# Shaping a minibinder for ferredoxin–NADP reductase

A surface that mixes aromatic rings, charges and glycine-rich loops poses a chemical problem: a binder must cover the greasy parts without leaving buried polar groups unpaired. Such a site on ferredoxin–NADP reductase from *Oenococcus oeni* was the target for an 81-residue minibinder. All structures and outcomes here were computed, and none was tested by experiment.

Target sequence: MDNEIFDIAIIGAGPAGLFAQFYAGLRELKTALIEATPRIGGQITALYPEKTILDVAGFLGISGRDLVNELKLQTDLVDSKTFLNSEVTNLKKIASHFEIEINHHASFLAKSVIIASGNGSFSPRKIDVPGSSEAEQSGMLTYLLPGLSEVADKDFAVVGGGNTAVDYAVELIDHDCHVSLIHRRDNFRAMESSVTKLKNSRRTNFLTPMKITGLSPKKEKLEIELQSVPDGAVKRVSVDRLIGGFGFTASSRTINQWEEFPEQFNQGFLTNEAQMTSIAGIFAIGDASIYPGKSDLIATAFGEAPTAINQAVNYFDPDRGGPQHSTSLNKKEVFKHDRIKSRYNS

Starting binder sequence: SEKVTIRIEGDSPEALEKALYEILERALELGGEVYIEWEGNELEIEVEGLPKEALERIKELAEKIARETGVKVKIRIKEEK

Computed backbone of the complex, before any changes:
Amino acid sequence: MDNEIFDIAIIGAGPAGLFAQFYAGLRELKTALIEATPRIGGQITALYPEKTILDVAGFLGISGRDLVNELKLQTDLVDSKTFLNSEVTNLKKIASHFEIEINHHASFLAKSVIIASGNGSFSPRKIDVPGSSEAEQSGMLTYLLPGLSEVADKDFAVVGGGNTAVDYAVELIDHDCHVSLIHRRDNFRAMESSVTKLKNSRRTNFLTPMKITGLSPKKEKLEIELQSVPDGAVKRVSVDRLIGGFGFTASSRTINQWEEFPEQFNQGFLTNEAQMTSIAGIFAIGDASIYPGKSDLIATAFGEAPTAINQAVNYFDPDRGGPQHSTSLNKKEVFKHDRIKSRYNS
Amino acid sequence: SEKVTIRIEGDSPEALEKALYEILERALELGGEVYIEWEGNELEIEVEGLPKEALERIKELAEKIARETGVKVKIRIKEEK
């Protein structure tokens, strides 16, 4: 981060931010996508990953998870940087640049800023027991599902008692994993059909009523120390990964403390038709923005993102020229992707 | 410090989403921290980090939503030590 100057810092990795990152990559801009949580997808992946979305152009229904996966594939085609677990704790103007402070300590510079953080930041509710920090740093403890292409026959533990935990467990058994489901009670407050599916699967091991009292990452496995809730008896299990399914927290306190804090109206940053806020060089898109006639839709945000990117270029490099049409873009590396080649050549 | 726990039960996913959005938006506006979990046909929202007066305003909002949408709401305010 030190000594690096980005063309655009994009704050928030929901659908709006992801598409802005991709479009900026097509413009060959140096971008930083900054997300406070461990994963991309914003509110969709935090709250509604399985919800079918009907009003995203080009899809005849798409789940929130699948939409985010498609956007991730787009961002993978371009040379951009993504900073997860990175809360923007201050934004200030320094000469011709903006200084973006991350986690109260680190900072970097950008020529312009796009706020795409929606109504606030979302982070998973985390387990706090002896060894949990080490387990998370090792990658054996996470709070979202991993990529599912190579997980068959692995041993997972999932902890929690609601829809988040049960949905994680169902997805894992559907991909041929073994799942130990850990909860403080024998009953789960989740969709009855999902709980029944888990109870009928020989791949599910219910560890209830139990609580986690410690985690010990070993060379290849994570050791989980459990305590029986009724009698305090200790049990230990060993798994490849532990996934926390405790739901999420949301907070907006840090954004309200930025030195460069644009004018708001009704919880959104007021923007003009260029998506520029009250502060020159700072733009807002998606649910973070408000203007007359605004619709808070993913489809609207997808239109706002190219506008904000192109107007940011006009702000910091007006001599660069306007955007090329998509048919004239020089994207040789993009055309090499297997999905694009298959569609184009078949 | 106190926290309010709001449990909202209903058969309409749209009504639960509306209730979540309104309560979340208000709690964040007031500077609160919000925990969110879907539990079957029940939405659990905990709001903390606010003074008692602000928590009462969140409670009143949840009760208003219940009257307007017909969802069932259970609300508890607990002092946390």

Each mutant carried swaps in the binder and was compared with the running best. At first this was the starting design, which could not be placed reliably on the target.

## 1. Y21L and E44T

Y21 in the binder's first helix became leucine, and E44 in its third strand became threonine. Neither had dependable contacts beforehand. The calculation rated the mutant as poorly as the start, and it was set aside. Its position remained uncertain.

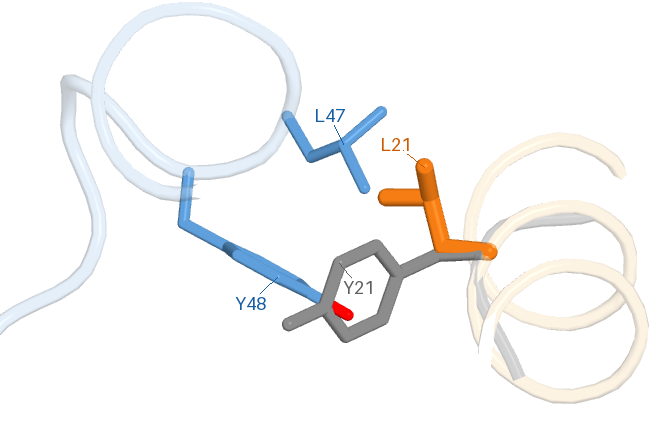
Y21L near target L47 and Y48, with the old binder laid onto the new pose, the old side chain gray, the new orange and the target blue. In every panel, a dashed line is a polar contact in that particular model; some don't hold up in repeat predictions, and the text doesn't count them.

## 2. Y21W and E44T

The same helix tyrosine, with no known partner, became tryptophan alongside E44T. Predicted binding was no better, so the start was retained. The larger ring brought no settled placement.

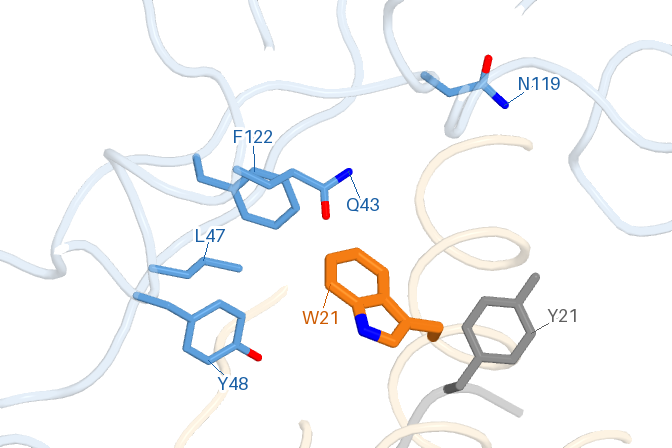
Y21W with target Q43, L47, Y48, N119 and F122.

## 3. L28W and E44T

E44T was next paired with tryptophan in place of L28, another helix residue without assignable contacts. The calculation favored neither design, and the start stayed. Again, no trustworthy interface emerged.

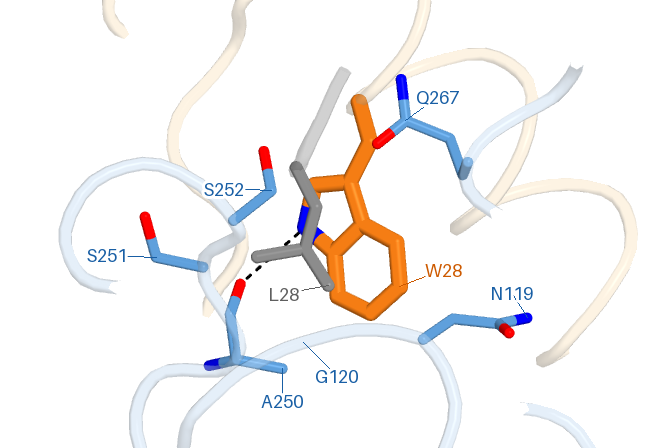
L28W with target N119, G120, A250, S251, S252 and Q267.

## 4. E29Y and E44T

Helix residue E29 became tyrosine, which together with E44T removed two negative charges of unknown role. The prediction stayed equally poor, and the mutant was dropped. Its docking was still unresolved.

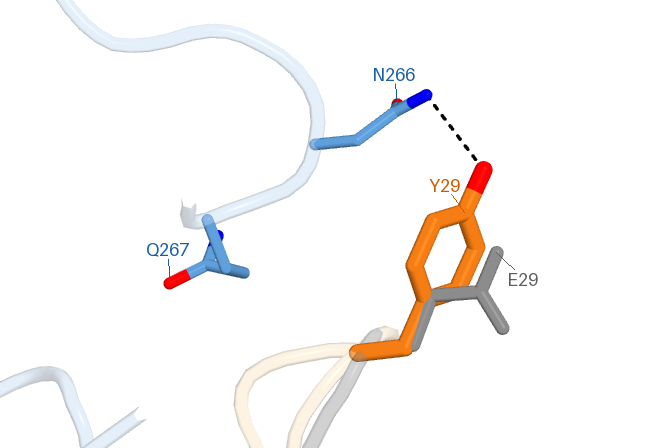
E29Y near target N266 and Q267, with the old binder laid onto the new pose.

## 5. W38L and E44T

W38 in the second strand, also without an established partner, shrank to leucine alongside E44T. This mutant was favored by the calculation and became the running best. Its placement remained too doubtful for contacts to explain the gain. E44T had not helped in earlier pairings, which suggested that the bulky tryptophan had been an obstacle, although W38L was never tried alone.

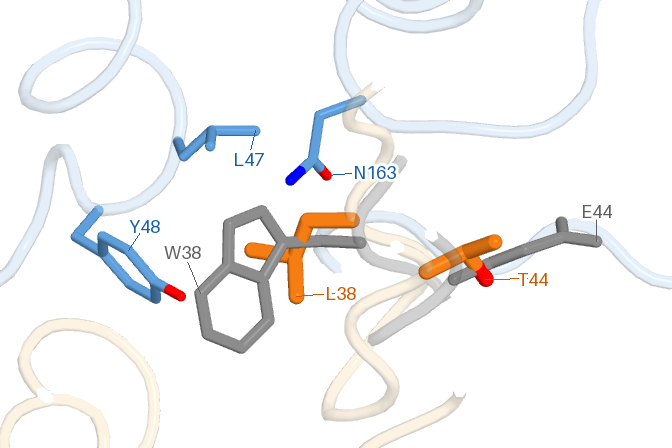
W38L and E44T with target L47, Y48 and N163.

## 6. Y21R, L24I and L38F

Helix residues Y21 and L24 became arginine and isoleucine, while strand residue L38 became phenylalanine. None had reliable contacts before. The swaps were predicted to strengthen binding, and all were carried forward.

A defined interface now appeared. Binder R21 formed a salt bridge with target D287, and I24 rested against target F122. Binder F38 met target L47, Y48 and N163, with a hydrogen bond between its backbone and that of N163. A charge pair combined with hydrophobic packing plausibly fixed the orientation, but no single swap could be credited.

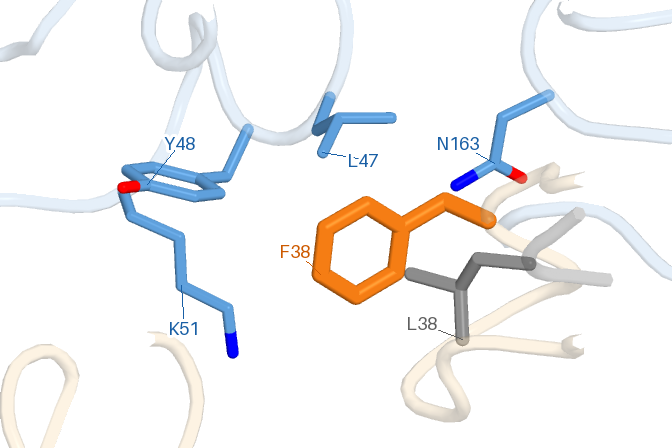
L38F with target L47, Y48, K51 and N163.

## 7. R21Y, I24F and F38W

This mutant restored the original Y21 and W38 and put phenylalanine at position 24. The outgoing residues had engaged target D287, F122 and the patch around Y48. It was strongly disfavored by the calculation and discarded. The binder no longer had a dependable placement. Loss of the salt bridge, crowding by larger rings, or both could have been responsible.

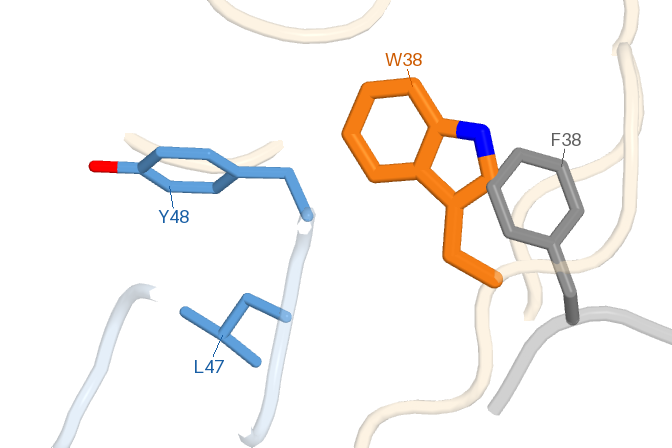
F38W near target L47 and Y48, with the old binder laid onto the new pose.

## 8. R21W and I36F

Tryptophan replaced R21, the partner of target D287. Phenylalanine replaced I36, a second-strand residue that touched target F122 and was hydrogen-bonded, backbone to backbone, with target F248. The pair was predicted to weaken binding and was not kept.

W21 lay against target Q43, L47 and Y48, while F36 added packing with target F248. The binder shifted, losing contacts along target T249 to S251 and bringing its E14 near the like-charged target E50. Losing the arginine anchor may have allowed this drift, though the swaps were not separated.

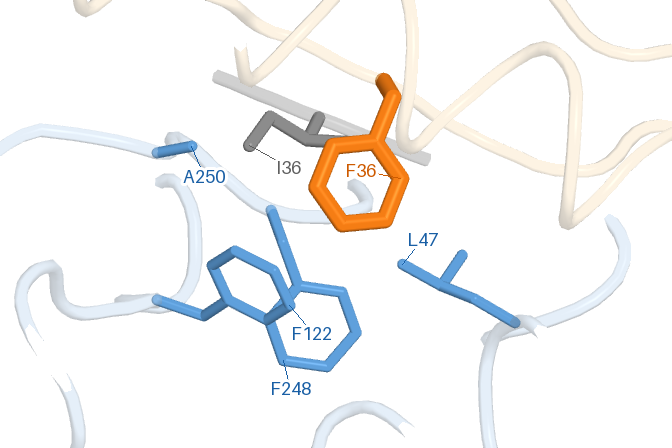
I36F with target L47, F122, F248 and A250.

## 9. I36W

I36, still beside target F122, was changed alone to tryptophan. Predicted binding was about the same, and the running best stood. W36 kept the backbone bond and reached target F122, F248, T249 and A250. However, the binder moved, parting its R21 from target D287 and its F38 from target L47. Gains and losses probably offset each other.

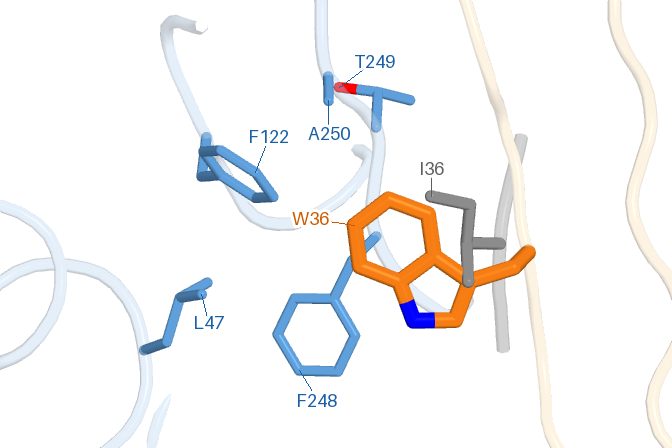
I36W with target L47, F122, F248, T249 and A250.

## 10. E37H

Second-strand residue E37, nestled against target G162 and G247, became histidine. This was predicted to weaken binding greatly and was rejected. No reliable docking remained. Glycine-rich loops often offer backbone NH groups that welcome a carboxylate, so a bulkier, mostly neutral ring probably suited this spot in neither shape nor charge.

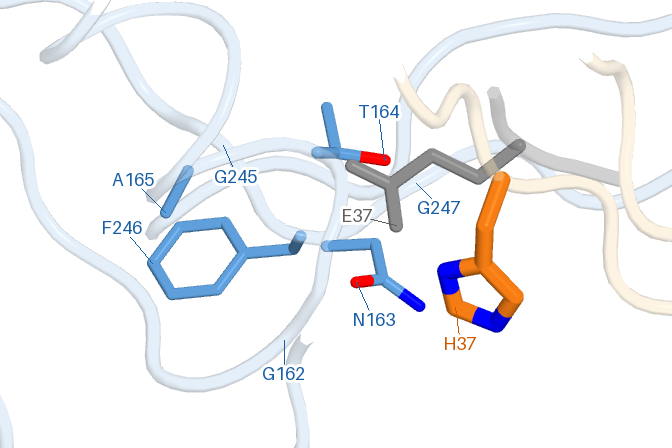
E37H with target G162 to A165 and G245 to G247.

## 11. E25W and I36F

Helix residue E25, which hydrogen-bonded to target N119 and touched target Q267, became tryptophan. I36, against target F122, again became phenylalanine. The calculation favored this mutant, making it the running best.

W25 lay against target N119 and Q267. F36 kept the backbone bond and contacted target L47, F122 and F248. Binder I24 and E37 also reached target A250 and T164, respectively, while binder V34 left A250. An indole can cover flat amide groups, and a phenyl ring suits an aromatic cluster, so either swap could have contributed.

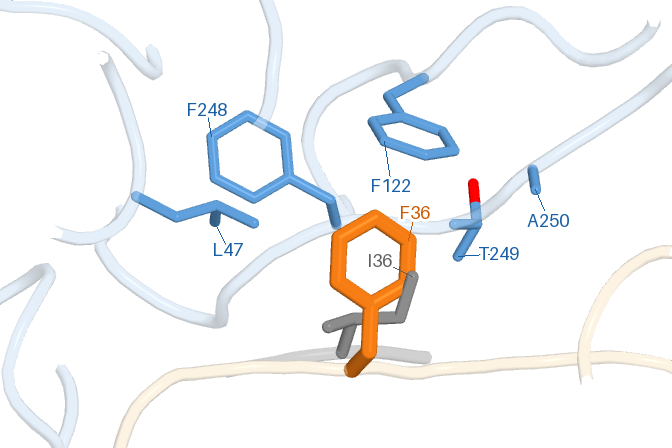
I36F with target L47, F122, F248, T249 and A250.

## 12. W25L

W25, spanning target N119 and Q267, was reduced to leucine. The swap was disfavored by the calculation, so tryptophan stayed. L25 reached only target Q267, and binder L28 lost its packing with target A250. This single swap suggested that the broad ring supplied coverage that a smaller hydrophobic group could not.

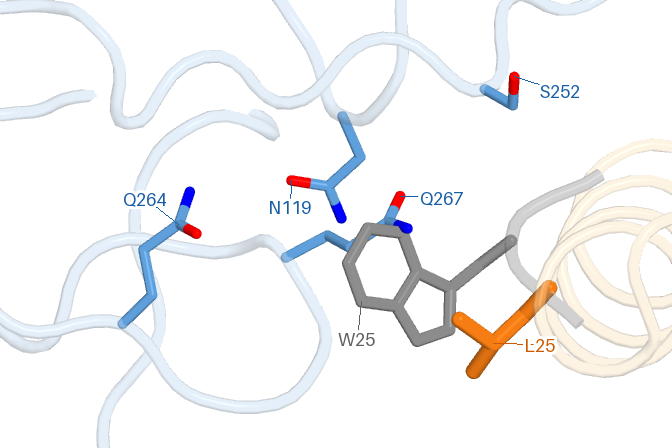
W25L with target N119, S252, Q264 and Q267.

## 13. I8F, G10A and W25F

First-strand I8, which had no lasting target contact, became phenylalanine. Loop residue G10, which grazed target K51, became alanine, and W25, on target N119 and Q267, became phenylalanine. Together they were predicted to weaken binding sharply and were dropped.

F25 kept both partners, while F8 and A10 made no steady target contact. Binder I24 and L28 lost target A250, and E37 lost target G162, although E14 gained a salt bridge with target K51. Strain within the binder was possible, but the contacts did not single out a cause.

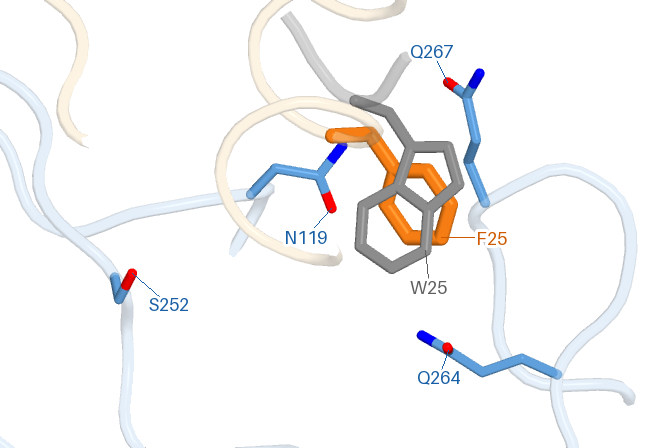
W25F with target N119, S252, Q264 and Q267.

## 14. E29Y

Helix residue E29, which had no consistent target partner, became tyrosine, this time alone. The calculation strongly disfavored the mutant, leaving the running best unchanged.

Y29 touched target Q264 and made a backbone hydrogen bond to target N256. The binder shifted, however, and its E37 lost both packing with target G162 and a hydrogen bond to the backbone of target T164. New helix contacts apparently came at the expense of more valuable ones on the strand.

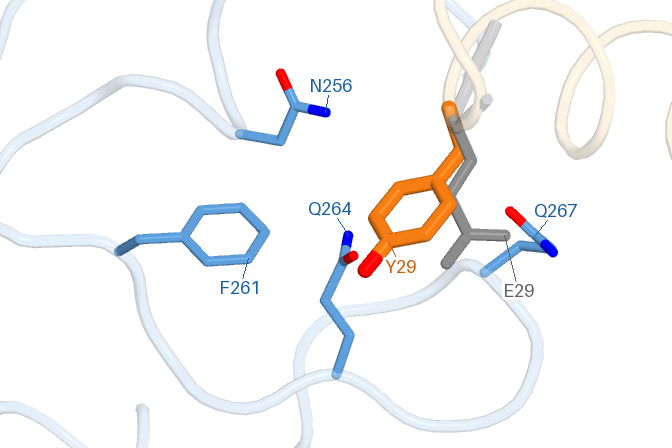
E29Y near target N256, F261, Q264 and Q267, with the old binder laid onto the new pose.

## 15. L28V

Helix residue L28, resting on target A250 and S251, became valine. Predicted binding was essentially unchanged, and leucine was retained. V28 kept those partners and added target S252 and I255, but the salt bridge from binder E46 to target R125 disappeared, along with some packing elsewhere. The exchange appeared roughly even.

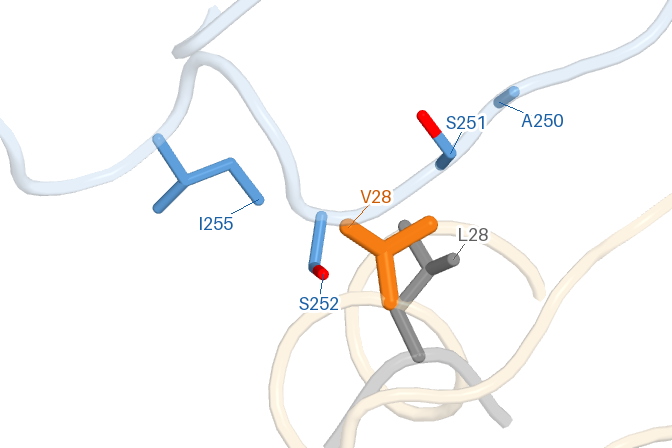
L28V with target A250, S251, S252 and I255.

## What this target wants from a binder

The overall best was mutant 11, carrying Y21R, L24I, E25W, I36F, W38F and E44T. The calculation favored it far above the start, although its modelled interface was only moderately certain.

Final binder sequence: SEKVTIRIEGDSPEALEKALREIIWRALELGGEVYFEFEGNELTIEVEGLPKEALERIKELAEKIARETGVKVKIRIKEEK

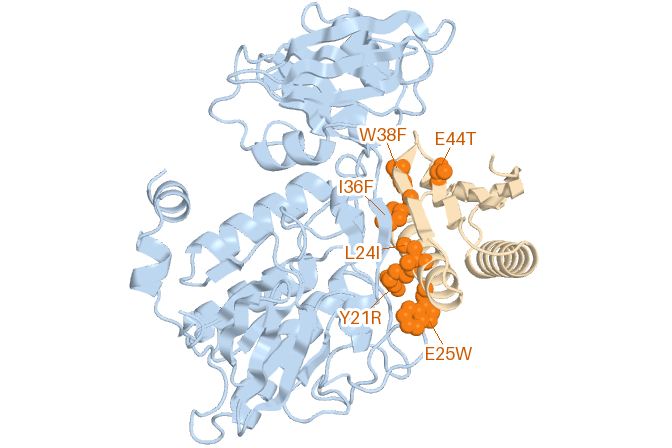
The final complex, with the target pale blue, the binder pale orange and side chains that differ from the start as orange spheres.

The predictions favored a second strand held by backbone hydrogen bonds to target F248 and N163. Along it, they favored phenylalanine at binder position 36, among target L47, F122 and F248, and at position 38, beside target Y48. Between these rings, glutamate 37 hydrogen-bonded to target T164 and was strongly preferred to histidine.

On the helix, the favored design placed arginine 21 opposite target D287, aliphatic side chains at 24 and 28 against target F122, A250 and S251, and a broad tryptophan at 25 across target N119 and Q267. Several of these residues arrived together, so their separate contributions remained uncertain.

The predictions argued against shrinking W25, dislodging E37, or making combinations that traded R21 for an aromatic ring. Extra contacts brought no predicted benefit when they shifted the binder away from its existing polar partners.